# Stepwise mutation of a nanobody against a BMC domain-containing protein

The target was a BMC domain-containing protein from Pumilibacter.

Target sequence: MELEEKMRIVQELVPGKQITLAHIIANPDKTFYESAGLESASSGAIGIVNASPAEFALIAGDIGVKASGVKIAHIDYHDSGTLIMTGSVSEVQSALSAILEYCGGKSDFTVCDVTKT

Starting nanobody, numbered sequentially along the chain: QVKLQQSGGGLVQPGGSLRLSCAASESLPGILELGWYRQAPGNQRELVATIILGVITNYADSVKGRFTISRDNAKNTVYLQMNNLEPGDTAVYYCNLKRLLGIETSERYWGQGTQVTVSS

Folding the sequences together gives this model.
């Protein structure tokens, strides 16, 4: 078996990268935070990102917290690639915009638009 | 321990409809995702439809416009209405709940699965 040759072929076939969800919940009530298990964040807007492969949730989280004053409420970089952030609506919007701009512009991600509820 | 009790499913002709139900044995805090995945023989399990944080519906492209996910919070139950079924929808459908436990911790619970077969 030509292990080195197969390793090179695998490197060239690395699958594409995606941001499949970018969403803001602008004004969740207090019971929503408790139901979602986010009691430590008890107020403010919630930003949600799904990334694929899952480890790119770490990259999204780093970009988001550097772009604004958001805090990470949850991150899963092993299974679903989910990032949940909290902050003001403007902070969450800025974080999501920075994530989409970085991923779409520089890193060959397929990205989506931000949606809001 | 939370149990996901599935019902519905069965054999249907192409173009037909089915409704799947999934009831959680108790109400849980921290539900990130609740809905359905499916797995056909020889394939990986794939997302069909989920409700994220109780408010965001998420559908696989292959089922958009044909399937509708809904929830009855009083009964801790989620429903999948499947219309205009095609042979490619044949699979075992699994109810799934993903629970947030901490900043980096989550847990998945699976129902036992129910067979949906679309055949002429």
């Amino acid at each position: 078996m030509e292990l080195e040759e197969k390793m090179r072929i695998v490197q060239e076939l690395v699958p594409g990268k995606q941001i499949t969800l970018a969403h803001i919940i602008a004004n969740p009530d207090k019971t929503f935070y408790e139901s979602a298990g986010l009691e430590s964040a008890s107020s403010g807007a919630i930003g949600i990102v799904n990334a694929s492969p899952a480890e790119f949730a770490l990259i999204a989280g780093d970009i988001g917290v550097k772009a604004s004053g958001v805090k990470i409420a949850h991150i899963d970089y092993h299974d679903s690639g989910t990032l949940i952030m909290t902050g003001s609506v403007s902070e969450v919007q800025s974080a999501l915009s920075a994530i989409l701009e970085y991923c779409g512009g520089k890193s060959d991600f397929t990205v989506c638009d931000v949606t809001k509820t | 321990q939370v149990k996901l009790q599935q019902s519905g499913g069965g054999l249907v002709q192409p173009g037909g409809s089915l409704r799947l139900s999934c009831a959680a044995s108790e109400s849980l805090p921290g539900i990130l995702e609740l809905g359905w995945y499916r797995q056909a023989p020889g394939n990986q399990r794939e997302l069909v439809a989920t409700i994220i944080l109780g408010v965001i519906t998420n559908y696989a492209d292959s089922v958009k416009g044909r399937f509708t996910i809904s929830r009855d919070n009083a009964k801790n139950t989620v429903y999948l209405q499947m219309n205009n079924l095609e042979p490619g929808d044949t699979a075992v459908y699994y109810c799934n709940l993903k629970r947030l436990l901490g900043i980096e911790t989550s847990e998945r619970y699976w129902g036992q699965g129910t067979q949906v077969t679309v055949s002429s």

All structures and outcomes were computed predictions, and none was measured in a laboratory.

## Step 1: glycine 30 to tryptophan, isoleucine 56 to phenylalanine

Where these mutations were made, predicted affinity fell far below that of the starting design, the first reference. Gly30 in CDR1 had shared a backbone hydrogen bond with target Ser35, and Ile56 in CDR2 had rested against target Leu21 and His23. The variant could not be placed reliably. Either aromatic ring might have crowded its site.

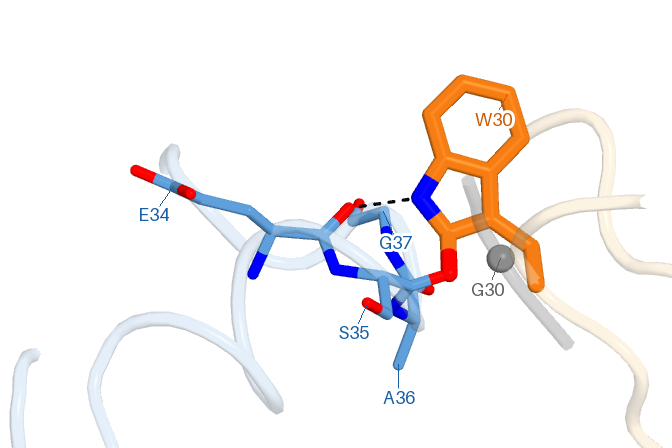
Glycine 30 to tryptophan beside target Glu34 through Gly37, with the old residue gray, the new orange and the target blue. Only one of the repeated predictions is pictured each time, with dashes for its possible hydrogen bonds; the description keeps to bonds found in a majority of the models.

## Step 2: isoleucine 31 to histidine, glutamate 104 to serine

With this pair in place, the binder was predicted to fall well short of the reference. Ile31 in CDR1 had only grazed target Ser35, while Glu104 in CDR3 had hydrogen-bonded to target Tyr77. No convincing complex emerged, and the two effects could not be separated.

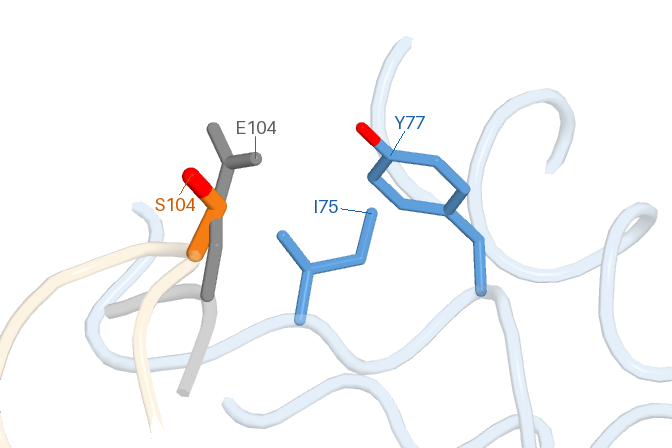
Glutamate 104 to serine beside target Ile75 and Tyr77.

## Step 3: isoleucine 56 to aspartate

The computed change in binding for isoleucine 56 to aspartate was a large decrease. Packing against target Leu21 and His23 gave way to an uncertain binding mode, suggesting that this partly nonpolar strand surface poorly accommodated a short, charged side chain.

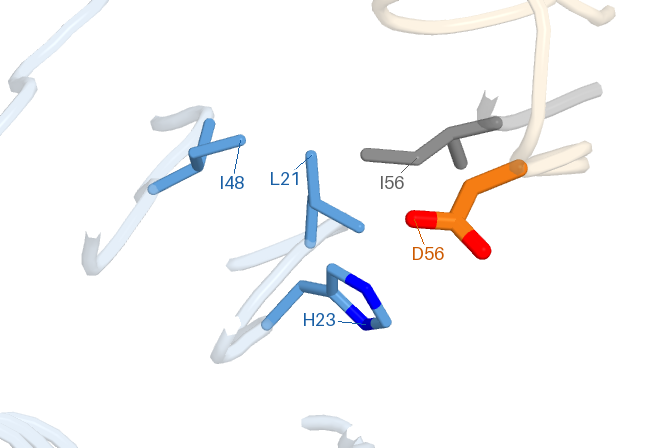
Isoleucine 56 to aspartate beside target Leu21, His23 and Ile48.

## Step 4: isoleucine 31 to leucine

Where isoleucine 31 became leucine, modelled affinity dropped sharply, and the binder had no dependable placement. The marginal contact of Ile31 with target Ser35 did not explain this, although its β-branched shape may have supported the CDR1 conformation.

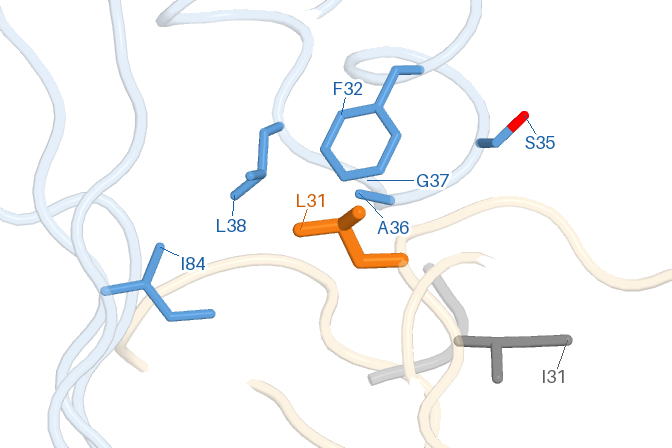
Isoleucine 31 to leucine, superimposed on the reference pose, near target Phe32, Ser35 and Leu38.

## Step 5: glycine 30 to arginine, glutamate 33 to lysine

With both CDR1 mutations, the binder was expected to underperform the reference greatly. Gly30 had bonded to the backbone of target Ser35, whereas Glu33 had lacked a consistent partner. The variant's orientation was unresolved, possibly because of the added bulk or positive charge.

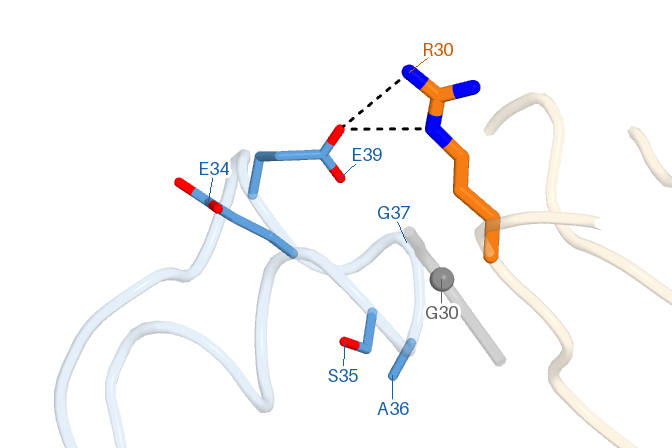
Glycine 30 to arginine near target Glu34, Ser35 and Glu39.

## Step 6: proline 29 to arginine, glycine 30 to alanine, glutamate 104 to glycine

The predicted effect of these mutations was a large loss of binding. Pro29 in CDR1 had brushed target Glu34 and Ser35, while Gly30 and Glu104 had hydrogen-bonded to target Ser35 and Tyr77, respectively. No reliable arrangement remained. Each mutation involved proline or glycine, so any could have altered loop conformation.

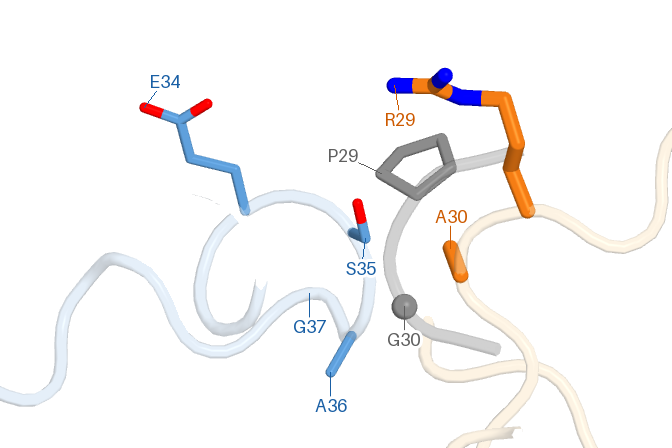
Proline 29 to arginine and glycine 30 to alanine beside target Glu34 through Gly37.

## Step 7: leucine 28 to phenylalanine

Where leucine 28 became phenylalanine, predicted affinity was essentially preserved. Neither residue at this CDR1 position engaged the target consistently, which probably explained the tolerance. Binder Val55 gained packing against target Phe32, but the starting design remained the reference.

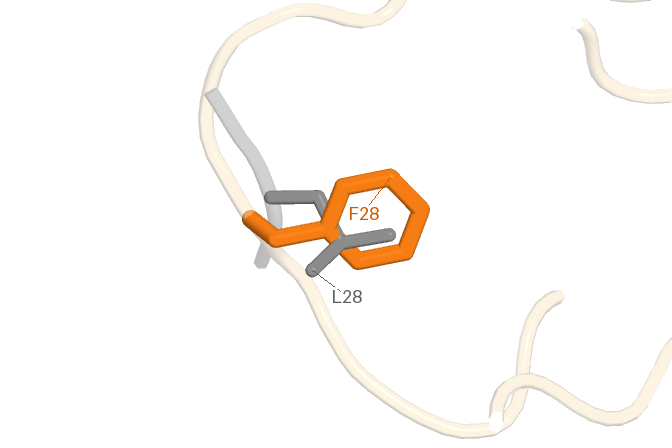
Leucine 28 to phenylalanine, with no target residue close enough to draw.

## Step 8: arginine 108 to lysine

With lysine replacing arginine 108, the binder was predicted to outbind the reference, and the mutation was carried forward. This CDR3 residue kept its salt bridge to target Asp79 but stopped packing against it. Binder Glu33 gained hydrogen bonds to target Ser80 and Thr82 while approaching the like-charged target Asp76, and binder Lys98 lost its bond to Ser80. The benefit may have come from this rearranged polar network.

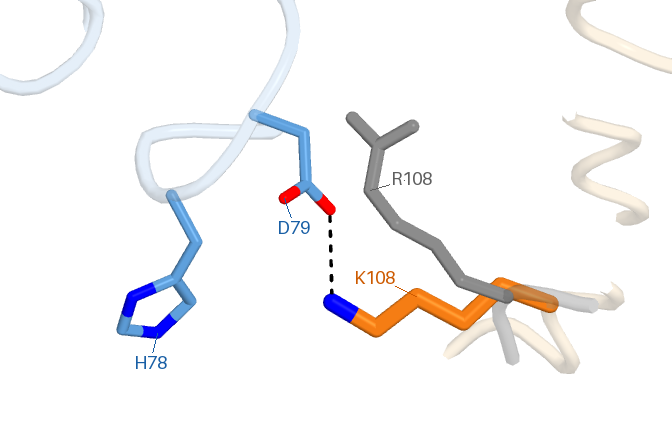
Arginine 108 to lysine beside target His78 and Asp79, with the earlier binder superimposed on the new pose.

## Step 9: isoleucine 103 to threonine, glutamate 104 to tyrosine

The computed change in binding for this CDR3 pair was an increase, making the variant the reference. After step 8, Ile103 had only skimmed target Ile72 through Ile75, and Glu104 had no longer held a steady contact. Thr103 made backbone hydrogen bonds with target His74 and Ile75, while Tyr104 lightly touched both and target Tyr77. Binder Lys108 took over from Lys98 in the salt bridge to target Asp76. The loop possibly sat better along the target strand, although neither mutation could be credited alone.

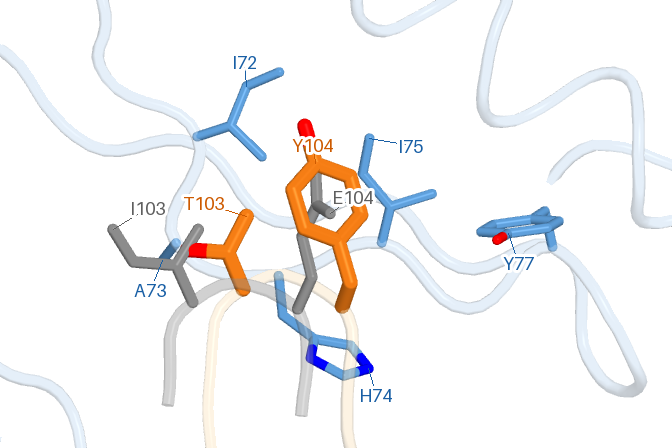
Isoleucine 103 to threonine and glutamate 104 to tyrosine beside target Ile72 through Ile75 and Tyr77.

## Step 10: isoleucine 56 to proline, threonine 103 to glutamate, threonine 105 to glycine

Where these mutations were combined, modelled affinity fell steeply and the complex became uncertain. Ile56 had packed against target Leu21, His23 and Ile48, Thr103 had bonded to target His74 and Ile75, and Thr105 had grazed His74. Proline's rigidity, glutamate's charge or glycine's flexibility could each have disturbed these contacts.

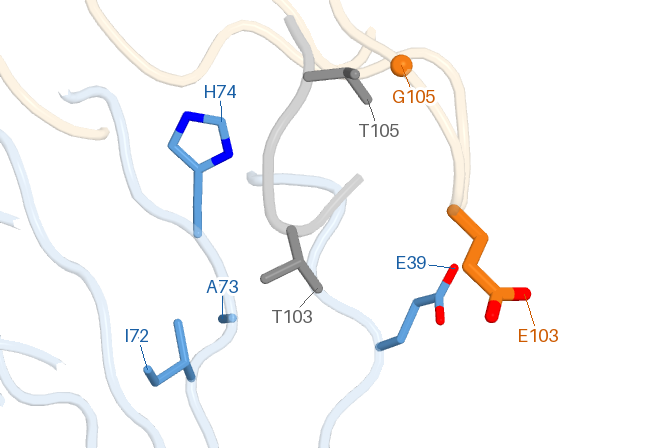
Threonine 103 to glutamate and threonine 105 to glycine, superimposed on the reference pose, near target Glu39 and Ile72 through His74.

## Step 11: threonine 103 to valine

With valine replacing threonine 103, the binder was predicted to roughly match the reference. The similarly shaped valine kept the backbone hydrogen bonds with target His74 and Ile75, suggesting that the hydroxyl was dispensable. Thr103 was retained.

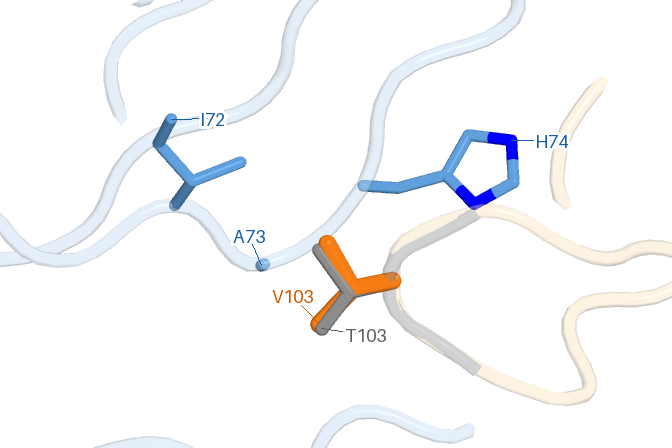
Threonine 103 to valine beside target Ile72, Ala73 and His74.

## Step 12: leucine 53 to phenylalanine, lysine 98 to threonine, leucine 100 to threonine

The predicted effect of these mutations was stronger binding, and all were carried forward. Leu53 in CDR2 had contacted target Phe32, Ile48 and Ile84. Phe53 also reached target Ala36, Leu38 and Ile46, apparently filling this hydrophobic patch more completely.

In CDR3, Thr98 gave up the lysine's packing against target Asp76 and Asp79. Thr100 kept the leucine's contacts with target Leu38 and His74 and added hydrogen bonds to the backbone of target Ala36 and Gly37. Nearby, binder Thr103 and Tyr104 gained packing against target Ile72 and Ile75, respectively. Binder Tyr37 bonded to the backbone of target Ser80, although some packing around Ser80 and Thr82 was lost. The individual contributions were not isolated.

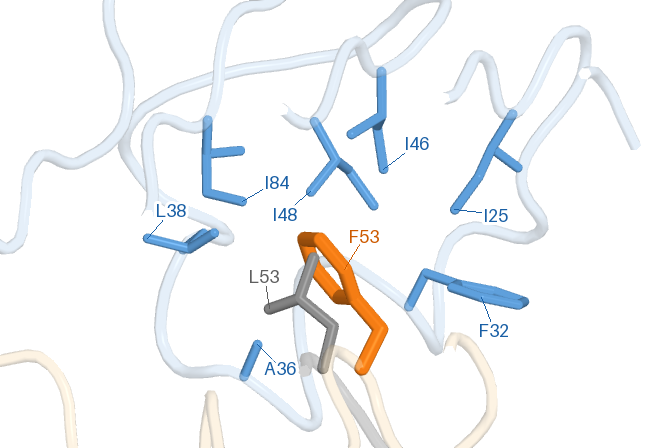
Leucine 53 to phenylalanine among target Phe32, Ala36, Leu38, Ile46, Ile48 and Ile84.

## Step 13: tyrosine 104 to aspartate

Where tyrosine 104 became aspartate, predicted affinity plunged. The ring had lain against target Ile75 and Tyr77, and without it the binder found no reliable position. A short carboxylate was probably a poor substitute for that broad packing surface.

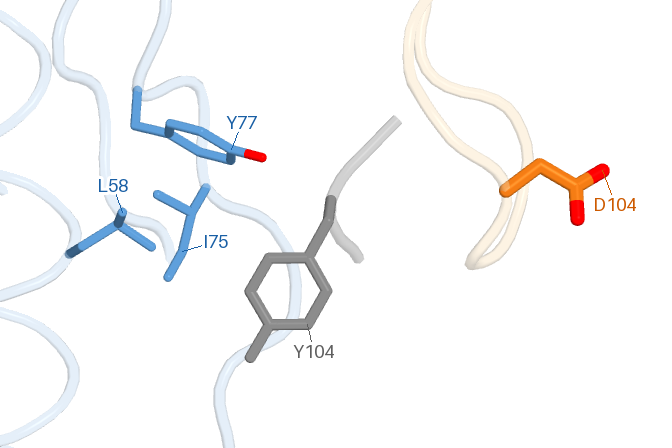
Tyrosine 104 to aspartate, superimposed on the reference pose, near target Leu58, Ile75 and Tyr77.

## Step 14: leucine 32 to aspartate, threonine 103 to lysine, lysine 108 to arginine

With these mutations in place, the binder was expected to trail the reference by far. Leu32 in CDR1 had packed against target His74 and Ile84, Thr103 had engaged target Ile72 and Ile75, and Lys108 had formed salt bridges with target Asp76 and Asp79. No trustworthy complex resulted. New charges at the packing positions 32 and 103 were a plausible but unproven cause.

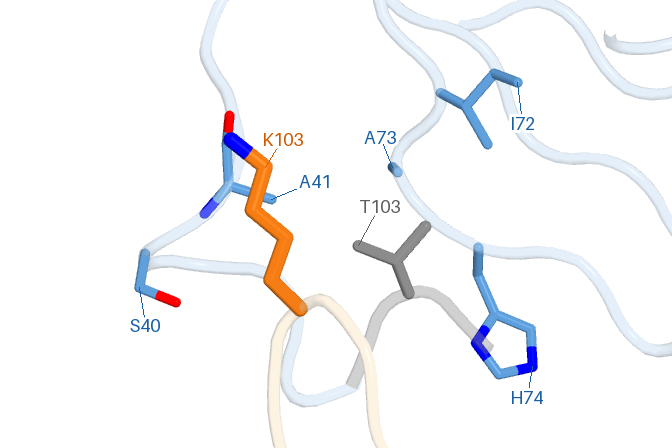
Threonine 103 to lysine, superimposed on the reference pose, near target Ser40, Ala41 and Ile72 through His74.

## Step 15: glycine 30 to valine

The modelled change in binding for glycine 30 to valine was a large decrease. The arrangement that paired the Gly30 backbone with target Ser35 was no longer confidently recovered. As with the earlier replacements here, a side chain may have crowded the target helix or restricted the loop's backbone.

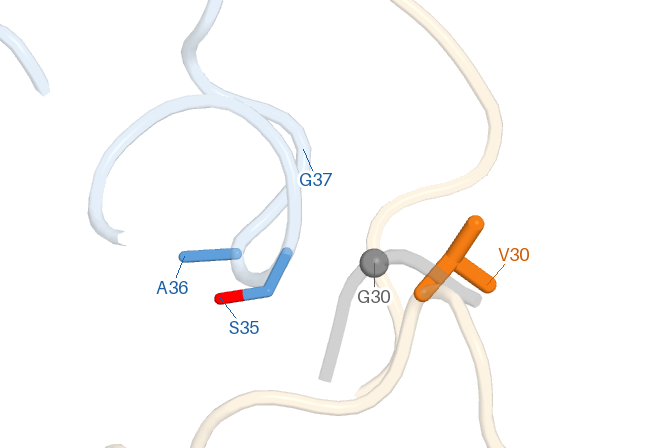
Glycine 30 to valine, superimposed on the reference pose, beside target Ser35, Ala36 and Gly37.

## Step 16: glutamate 33 to asparagine, threonine 100 to leucine, lysine 108 to arginine

Where these mutations were made, predicted affinity declined. Asn33 removed the like-charge pairing with target Asp76 and still bonded to target Thr82, but lost its packing there and the bond to target Ser80. Leu100 touched target His74 but lacked threonine's contacts with target Ala36, Gly37 and Leu38. Arg108 preserved the salt bridges to target Asp76 and Asp79, so the losses at positions 33 and 100 seemed the likelier explanation, although arginine had also fared worse than lysine in step 8.

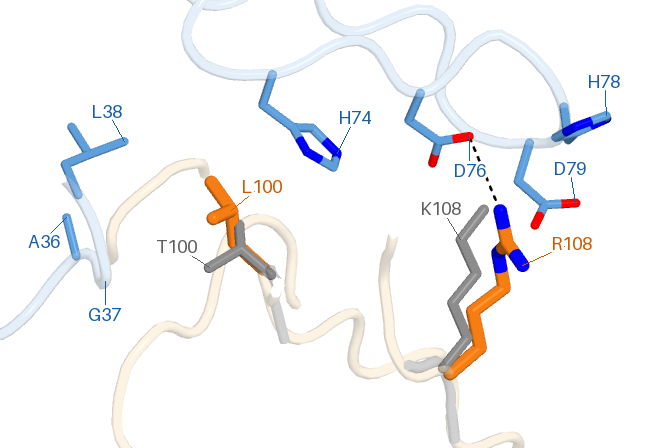
Threonine 100 to leucine and lysine 108 to arginine near target Ala36 through Leu38, His74, Asp76 and Asp79.

## Step 17: tyrosine 104 to asparagine

With asparagine replacing tyrosine 104, the binder was predicted to bind far more weakly than the reference. Packing against target Ile75 and Tyr77 disappeared and the binder shifted, with Gly30, Asn58 and Asp61 losing contacts to target Ser35, Leu21 and Gln18, respectively. Because neutral asparagine suffered as aspartate had, the missing ring probably mattered more than charge.

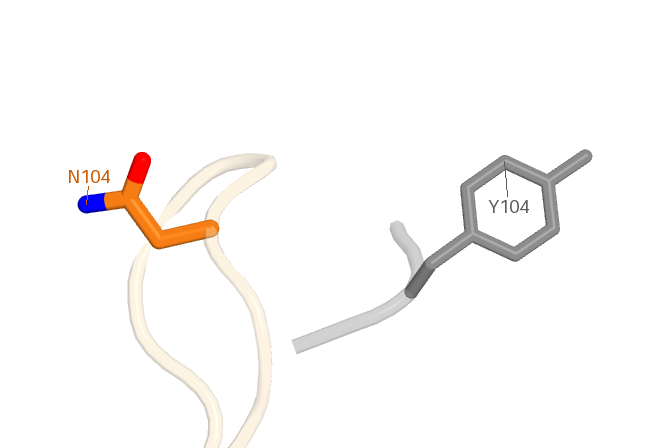
Tyrosine 104 to asparagine, with the earlier binder superimposed on the new pose and no target residue close enough to draw.

## Final design and favored features

The best design came from step 12 and was predicted to bind far better than the start. It carried Phe53, Thr98, Thr100, Thr103, Tyr104 and Lys108.

Final sequence: QVKLQQSGGGLVQPGGSLRLSCAASESLPGILELGWYRQAPGNQRELVATIIFGVITNYADSVKGRFTISRDNAKNTVYLQMNNLEPGDTAVYYCNLTRTLGTYTSEKYWGQGTQVTVSS

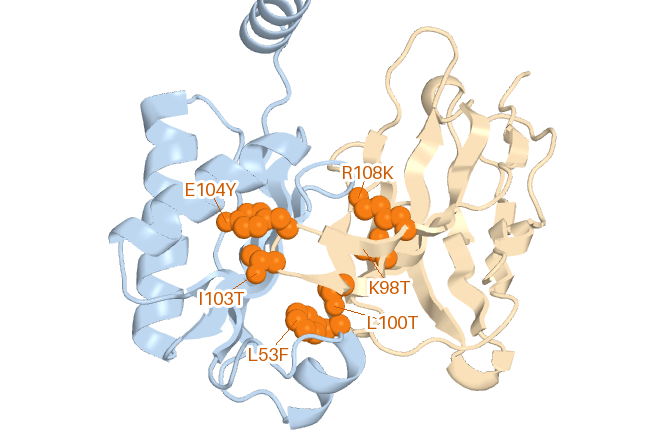
The final complex, with the target pale blue, the binder pale orange and the mutated side chains as orange spheres.

The predictions favored hydrophobic coverage of the target, with binder Phe53 on the patch around target Phe32, Ile48 and Ile84, Leu32 against target His74 and Ile84, Ile56 over target Leu21 and His23, and an aromatic Tyr104 against target Ile75 and Tyr77. Single mutations supported the choices at 56 and 104, whereas the evidence at 32 and 53 came from combinations.

They also favored binder Gly30 and Ile31 bonded through their backbones to target Ser35, and a small β-branched threonine or valine at 103 paired with the backbone of target Ile75. Lysine at 108 complemented target Asp76 and Asp79. Less certainly, hydrogen-bonding side chains suited position 100, beside target Ala36 and Gly37, and position 33, beside target Ser80 and Thr82. The predictions argued against a side chain at binder position 30, even the conservative leucine at 31, an acid at 56, and short polar residues in place of Tyr104.